# Fitting a minibinder to a tetratricopeptide repeat protein

How does a small protein cover an oily surface without burying the polar groups scattered through it? That is the problem at this largely helical site on a tetratricopeptide repeat-containing protein from an unclassified Collimonas. All structures here, and all verdicts on whether binding rises, falls or holds, come from computation rather than measurement.

Target: MTQNIEVLTLSAMQHLAEVGFLASEMGLSDQAVTIFSGLAKIRPDQPHSEINLALVYARYDKADEAIELLQFLQKKFPDNQMIMSVLGVCLVQQEKPGALALLDHVLSRQTDTDAMNVARSCYDLAKQQQASREHKTPTEGLQFFRHYNHQV

Starting binder: MDFEEEIEEIVSLIPELIDMKKSGSSDEARREKIKKMLERLAKKILRLFDKDPDDSVSFFRFFFFFS

Backbone model:
């Protein structure tokens, strides 16, 4: 008898997501990608597993892939604040433009507490980077805020 | 082992891993056991989705390989 992942209970899907996070924490990036990609096939109408997939990419030095996936998800789920916050963090980490507008939107709405917490983790750095682009200010604070951003 | 049972077995070990990290202890044999369980689970997932055509998933696999 073959197993069919399409018949997993909600509890099993939630636990599989926890297993995906464990794989990522243990350095098993290929396995984490496989797990979250599988969950995304089960629930293609929800962005949760693909957001987690982007976080795995960002964790393992595939930030361009993370940004590209999050930009695609933003088109598919234009009102999802967690996508905005995670994309904003990735853009800040790569010193790319566009983060501040995303983070401002999430923080001004005050409707998604988890997305707001993510946005706060890099908001000050996003402001510093934006000011630097307008005035050519050095970005020496990035190393300091990277340490604090891992505390969120 | 059943797919859902395999998931549940791995989940049951997470609290122990958290406790080990907090105490600073290390158990390489347990870590290796969990690593092998995760690798086996991922292989099962790959086999299941190789038989299930899905254009959205194919798009992401193509996109990631060429990015």
């Amino acid at each position: 008898m073959t197993q069919n992942i399409e018949v997993l209970t909600l509890s099993a899907m939630q636990h599989l997501a926890e297993v995906g996070f464990l794989a990522s924490e243990m350095g098993l990036s290929d396995q984490a990608v496989t797990i979250f990609s599988g969950l995304a096939k089960i629930r293609p109408d929800q962005p949760h597993s693909e957001i987690n997939l982007a976080l795995v990419y960002a964790r393992y030095d595939k930030a361009d892939e993370a940004i590209e996936l999050l930009q695609f998800l933003q088109k598919k789920f234009p009102d999802n604040q967690m996508i905005m916050s995670v994309l904003g963090v990735c853009l800040v980490q790569q010193e790319k433009p566009g983060a501040l507008a995303l983070l401002d939107h999430v923080l001004s709405r005050q409707t998604d507490t988890d997305a707001m917490n993510v946005a706060r983790s890099c908001y000050d750095l996003a402001k510093q980077q934006q000011a630097s682009r307008e005035h050519k200010t050095p970005t020496e604070g990035l190393q300091f805020f990277r340490h604090y951003n891992h505390q969120v | 082992m059943d797919f859902e049972e395999e998931i549940e077995e791995i989940v049951s070990l997470i609290p122990e891993l958290i406790d080990m990290k907090k105490s600073g202890s290390s158990d390489e044999a347990r870590r290796e056991k969990i690593k092998k369980m995760l690798e086996r689970l991922a292989k099962k997932i790959l086999r299941l989705f190789d038989k299930d055509p899905d254009d959205s998933v194919s798009f992401f696999r193509f996109f990631f390989f060429f990015s």

The 67-residue binder meets the target with its first two helices. Every mutation is in the binder, and each mutant is made from and compared with the incumbent, the best design so far.

## Glutamate in place of Phe60, tyrosine in place of Phe64

Neither phenylalanine, both in the third helix, touches the target steadily. What if they become more polar?

Result: The mutant is predicted to bind far more weakly, with no reliable placement on the target. Direct contacts do not explain this.

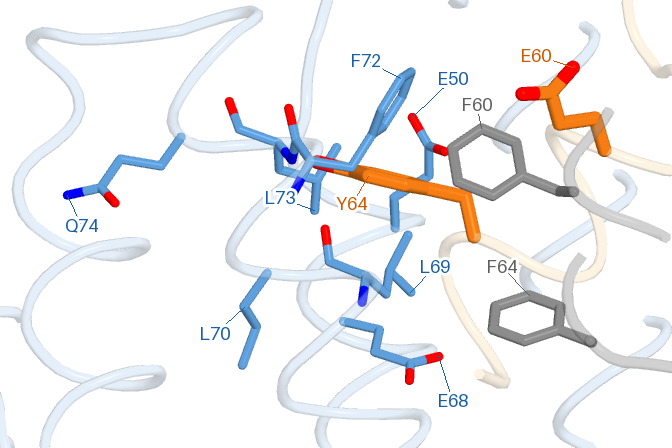
Glu60 and Tyr64 laid onto the earlier pose near target Glu68, Leu69 and Phe72, with old side chains gray, new ones orange and target residues blue. The close-ups each come from a single predicted structure, whose polar contacts are dashed; the discussion ignores those that don't recur across predictions.

## Tyrosine in place of Phe3, leucine in place of Ile34

Phe3 rests on target Ile5 and Leu8, and Ile34 on target Met26. How do close chemical relatives fare?

Result: A much weaker binder is expected, and its position is uncertain. The added hydroxyl or the shifted branch could be responsible.

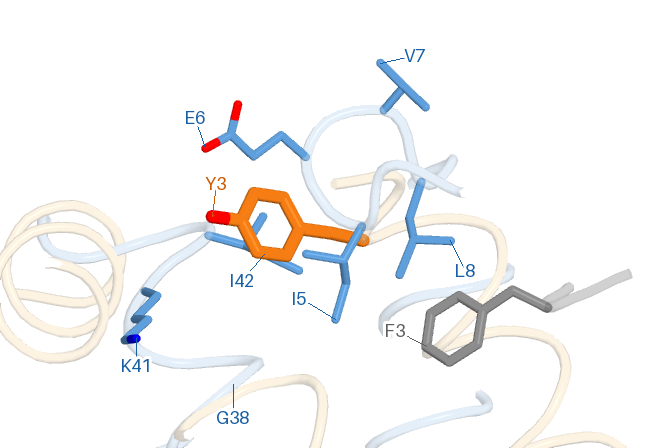
Tyr3 laid onto the earlier pose near target Ile5 and Leu8.

## Arginine in place of Glu39, isoleucine in place of Leu41

In the second helix, Glu39 lies against target Gln31, while Leu41 grazes target Leu16 and Val19. What follows a charge reversal and a change of branching?

Result: This mutant is predicted to bind more tightly and becomes the incumbent. Arg39 keeps Gln31 and adds target Leu28, while Ile41 settles against target Ile35. Either may help by covering more nonpolar surface.

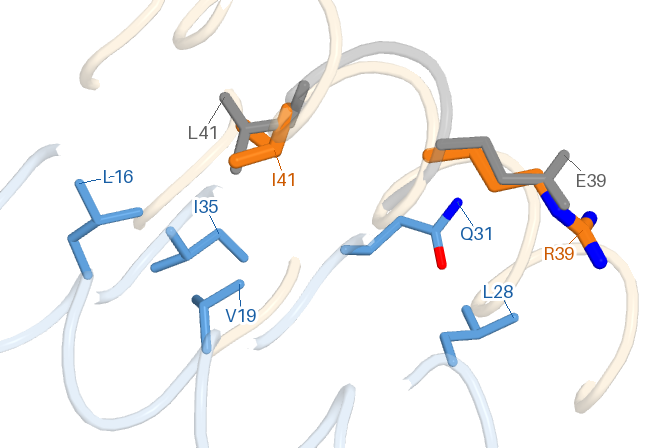
Arg39 and Ile41 with target Leu28, Gln31 and Ile35.

## Aspartate in place of Glu8, phenylalanine in place of Leu38, tyrosine in place of Leu48

Glu8 hydrogen-bonds to target His15. Leu38 meets target Leu22, Ala23 and Leu28, and Leu48 meets target Ile5. What do a shorter acid and two rings bring?

Result: Predicted binding falls sharply, leaving no trustworthy pose. Aspartate may not reach the histidine, or the rings may crowd their neighbors.

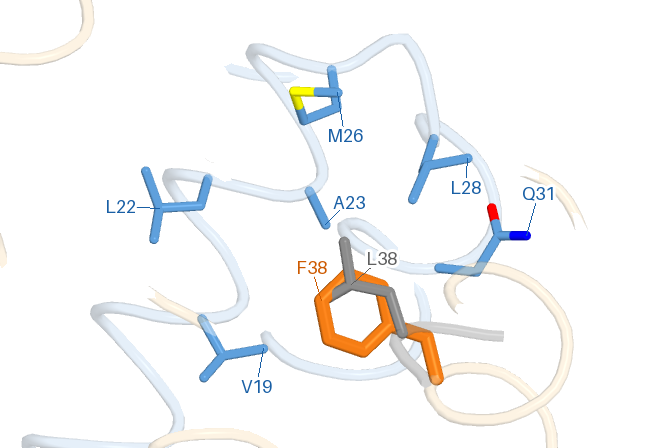
Phe38 with target Leu22, Ala23 and Leu28.

## Alanine in place of Ser12, glycine in place of Ser56

Neither Ser12, in the first helix, nor Ser56, in a loop, has a steady target partner. Do their hydroxyls matter?

Result: The mutant is expected to bind about as well, and the incumbent stays. The binder shifts, but both positions remain out of steady contact.

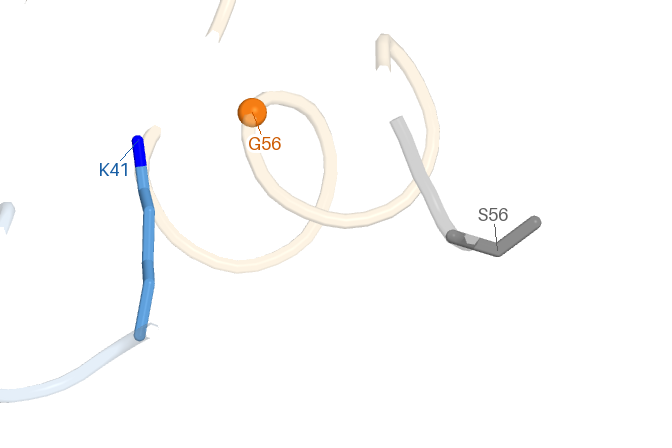
Gly56 near target Lys41, with the old binder laid onto the new pose.

## Proline in place of Glu8, glutamate in place of Arg39

Glu8 holds target His15, and Arg39 covers target Leu28 and Gln31. How does proline combine with a return to the original acid?

Result: Much weaker binding is predicted, with no dependable pose. The starting design docked with Glu39, so suspicion falls on proline, which cannot make that side-chain hydrogen bond and tends to disrupt helices.

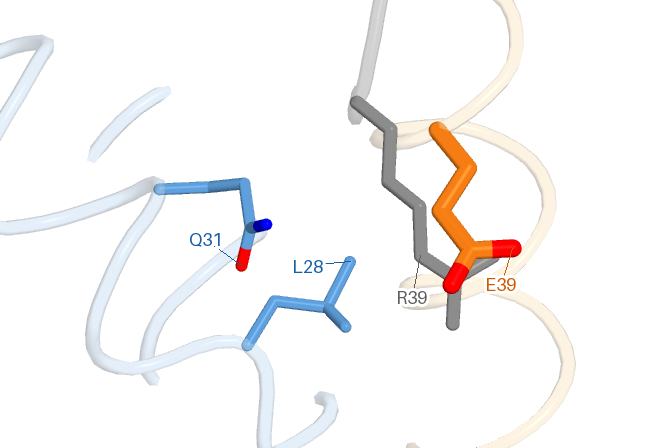
Glu39 laid onto the earlier pose beside target Leu28 and Gln31.

## Glutamine in place of Glu8, serine in place of Lys35

Glu8 pairs with target His15, while Lys35 lies across target Met26 and Leu28. What happens when both lose their charge?

Result: The mutant is expected to be a far weaker binder and cannot be placed with confidence. Glutamine may suit the histidine less well, or serine may be too short to cover the oily pair.

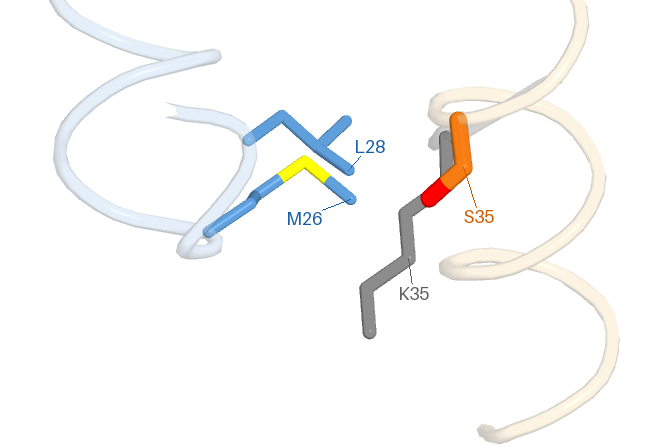
Ser35 with target Met26 and Leu28.

## Tyrosine in place of Val11, serine in place of Arg31

Val11 touches target His15, and the binder's Arg31 touches target Met26. What if one grows and the other shrinks?

Result: It is predicted to bind more weakly. Tyr11 keeps His15, but Ser31 only brushes Met26. The binder shifts: Phe60 gains target Ile42, while Glu4 loses target Leu8 and Ala12, and Ile7 loses His15. The ring may be displacing the first helix.

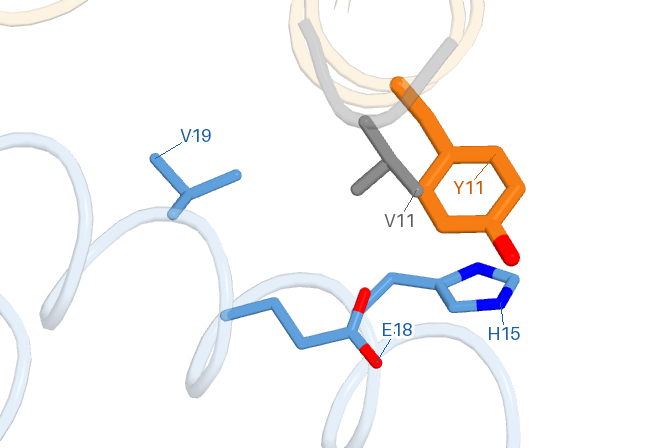
Tyr11 with target His15, Glu18 and Val19.

## Lysine in place of Glu4, asparagine in place of Arg39, isoleucine in place of Ala42

Glu4 contacts target Leu8 and Ala12 and hydrogen-bonds to the backbone of target Thr9. Arg39 meets target Leu28 and Gln31, and Ala42 meets target Gln31 and Thr34. How does the interface respond?

Result: A far weaker binder is expected, in a different pose. Lys4 has no steady partner, Asn39 hardly reaches its old ones, and Ile42 trades Thr34 for target Val19. Extra bulk at 42 may force the rearrangement, though the other mutations could too.

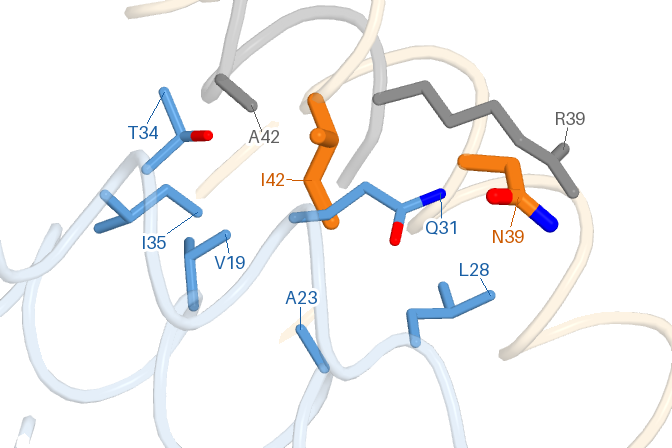
Ile42 and Asn39 with target Val19, Leu28, Gln31 and Thr34.

## Tyrosine in place of Lys35, alanine in place of Leu46, valine in place of Arg61

Lys35 spans target Met26 and Leu28, Leu46 touches target Thr34, and Arg61 has no lasting target contact. What does this redistribution of bulk do?

Result: The prediction is for far weaker binding, without a credible pose. Tyrosine may fit poorly where flexible lysine lay, or alanine may leave a gap.

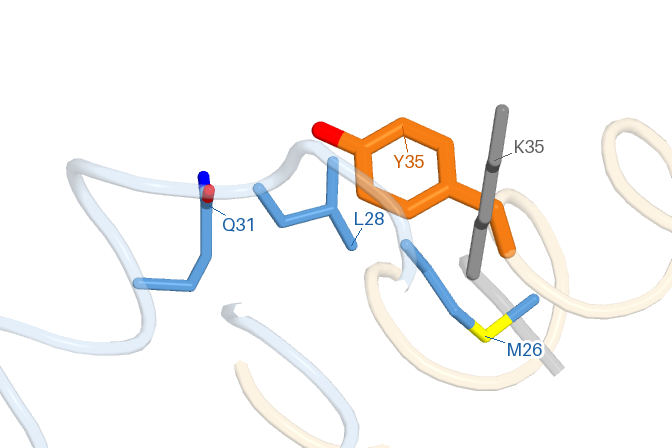
Tyr35 laid onto the earlier pose near target Met26 and Leu28.

## Isoleucine in place of Leu38, glycine in place of Ser56

Leu38 sits against target Leu22, Ala23 and Leu28, while Ser56 has no steady partner. Does moving a methyl group matter?

Result: Tighter binding is predicted, making this the incumbent. Ile38 keeps those partners and adds target Gln31. Gly56 still makes no steady contact and appeared earlier in a neutral mutant, so isoleucine's shape is the likelier cause.

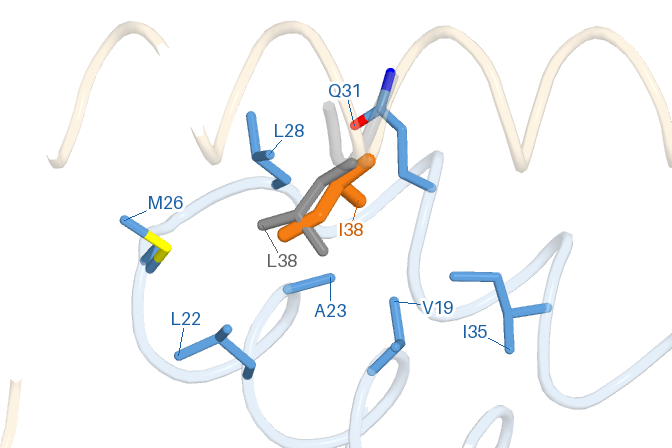
Ile38 with target Leu22, Ala23, Leu28 and Gln31.

## Phenylalanine in place of Leu17, threonine in place of Lys21, tyrosine in place of Phe59

Leu17 touches target Leu22, Lys21 forms a salt bridge with target Glu25, and Phe59 lacks a steady partner. How does this exchange balance out?

Result: Predicted binding is essentially unchanged, so the incumbent stands. In a shifted pose, Phe17 adds target Glu25 and Met26, the salt bridge disappears, and Tyr59 grazes target Lys41. Broader packing may offset the lost charge pair.

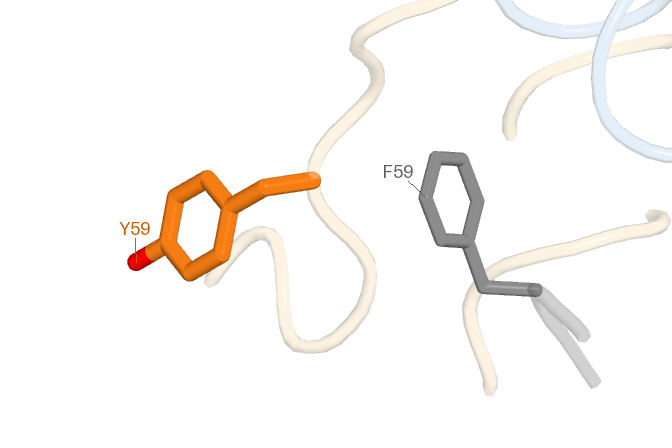
Tyr59, with the old binder laid onto the new pose and no target residue close enough to draw.

## Threonine in place of Asp2, isoleucine in place of Arg31, glutamate in place of Lys51

Arg31 leans on target Met26. In the loops, Lys51 touches target Met1 and Asp2 has no steady partner. What comes of altering these charges?

Result: The mutant is expected to be a stronger binder and takes over as incumbent. Yet Ile31 scarcely touches Met26, Thr2 and Glu51 have no steady partners, and Ile38 loses target Gln31. The contacts do not account for the gain.

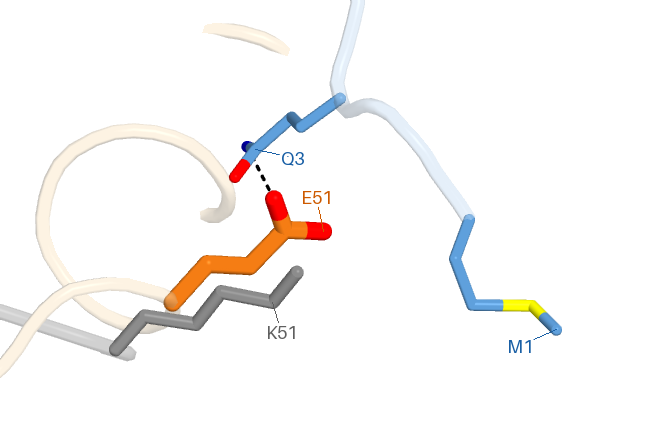
Glu51 near target Met1 and Gln3.

## Valine in place of Leu17, glutamate in place of Phe60, methionine in place of Phe63

Leu17 rests on target Leu22, while neither phenylalanine holds the target steadily. What does trimming all three do?

Result: It is predicted to bind more tightly and becomes the incumbent. Val17 keeps Leu22, the other two make no steady contact, and Phe3 loses target Leu8 as the pose shifts. No new contact explains the improvement. Glu60 is tolerated here, hinting that Tyr64 was the trouble in the first mutant.

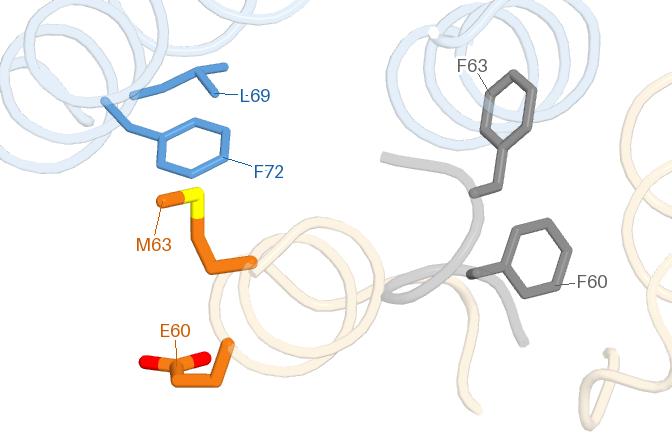
Met63 and Glu60 near target Leu69 and Phe72, with the old binder laid onto the new pose.

## Lysine in place of Pro15, lysine in place of Phe65

Neither Pro15, in the first helix, nor Phe65, in the third, contacts the target steadily. What do two lysines change?

Result: A much weaker binder is expected. Neither lysine finds a steady partner, but the binder moves. Ile7 loses target His15 and Leu16 to Ile14, Val17 gains target Val19, and Glu8 loses its hydrogen bond to His15. Perhaps the proline shaped the helix to suit the site.

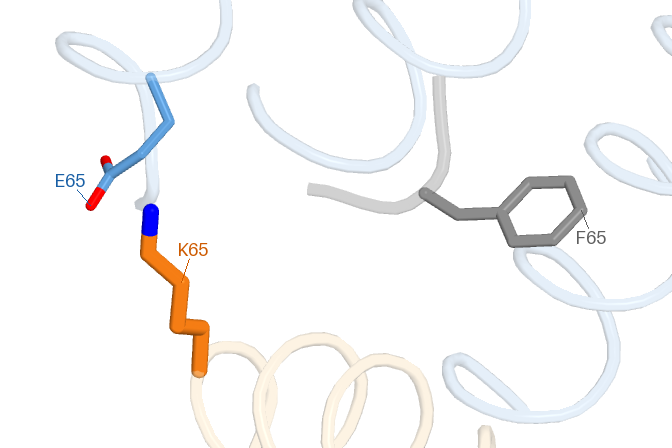
Binder Lys65 near target Glu65, with the old binder laid onto the new pose.

## Aspartate in place of Ile31, proline in place of Arg39, valine in place of Phe66

Ile31 skims target Met26, Arg39 now touches target Gln31, and Phe66 has no steady partner. How does the second helix take an acid and a proline?

Result: Weaker binding is predicted, and the incumbent remains. Asp31 rests on Met26 and Pro39 keeps Gln31. The pose shifts, and Val17 loses target Leu22, although Ile34 gains it and Ile14 and Ile38 pick up target Glu18 and Gln31 respectively. Proline may distort the helix, or the acid may suit methionine poorly.

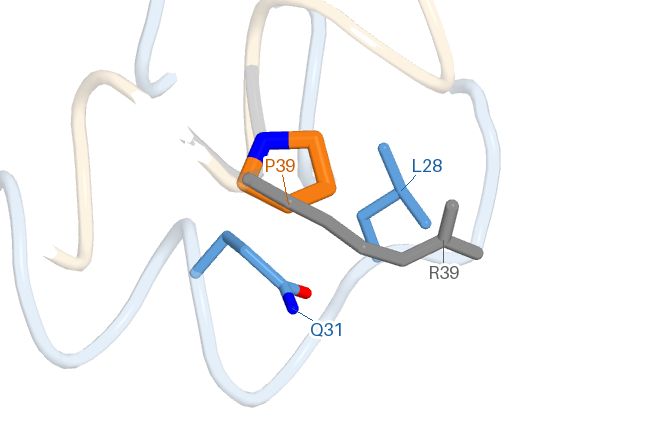
Pro39 with target Leu28 and Gln31.

## The resulting design

The best design overall is the mutant that introduced Val17, Glu60 and Met63. It also inherits Thr2, Ile31, Ile38, Arg39, Ile41, Glu51 and Gly56. It is predicted to bind far more tightly than the starting design, with a confidently modelled interface.

Sequence: MTFEEEIEEIVSLIPEVIDMKKSGSSDEARIEKIKKMIRRIAKKILRLFDEDPDDGVSFERFMFFFS

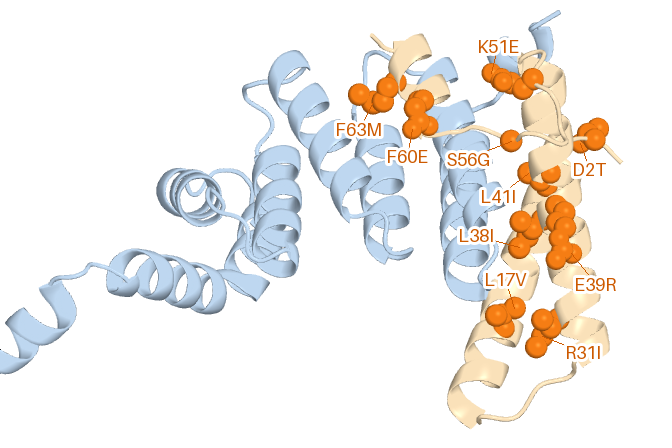
The whole complex, target pale blue and binder pale orange, with side chains that differ from the start as orange spheres.

## What this target wants

The predictions favor an aliphatic core. Binder Ile38 meets target Val19, Leu22, Ala23 and Leu28, while Ile41 and Ile45 cover target Ile35. Ile7, Ile10, Val11 and Val17 line the target helix from His15 to Leu22. Small Ala42 and larger Leu46 meet target Thr34, and Phe49 lies over target Gly38 and Lys41.

Around that core, they favor long charged side chains: Glu8 for target His15, Lys35 across target Met26 and Leu28, and Arg39 against target Gln31. Lys21 pairs with target Glu25, though one mutant lost that bridge at no net predicted cost.

They discourage replacing Glu8 or Lys35, adding bulk at 11, 38 or 42, and putting proline at 8 or 39. Each such mutation came with others, so these warnings are inferences. Even positions without steady target contact call for care, since changing only those sometimes lowered predicted binding sharply.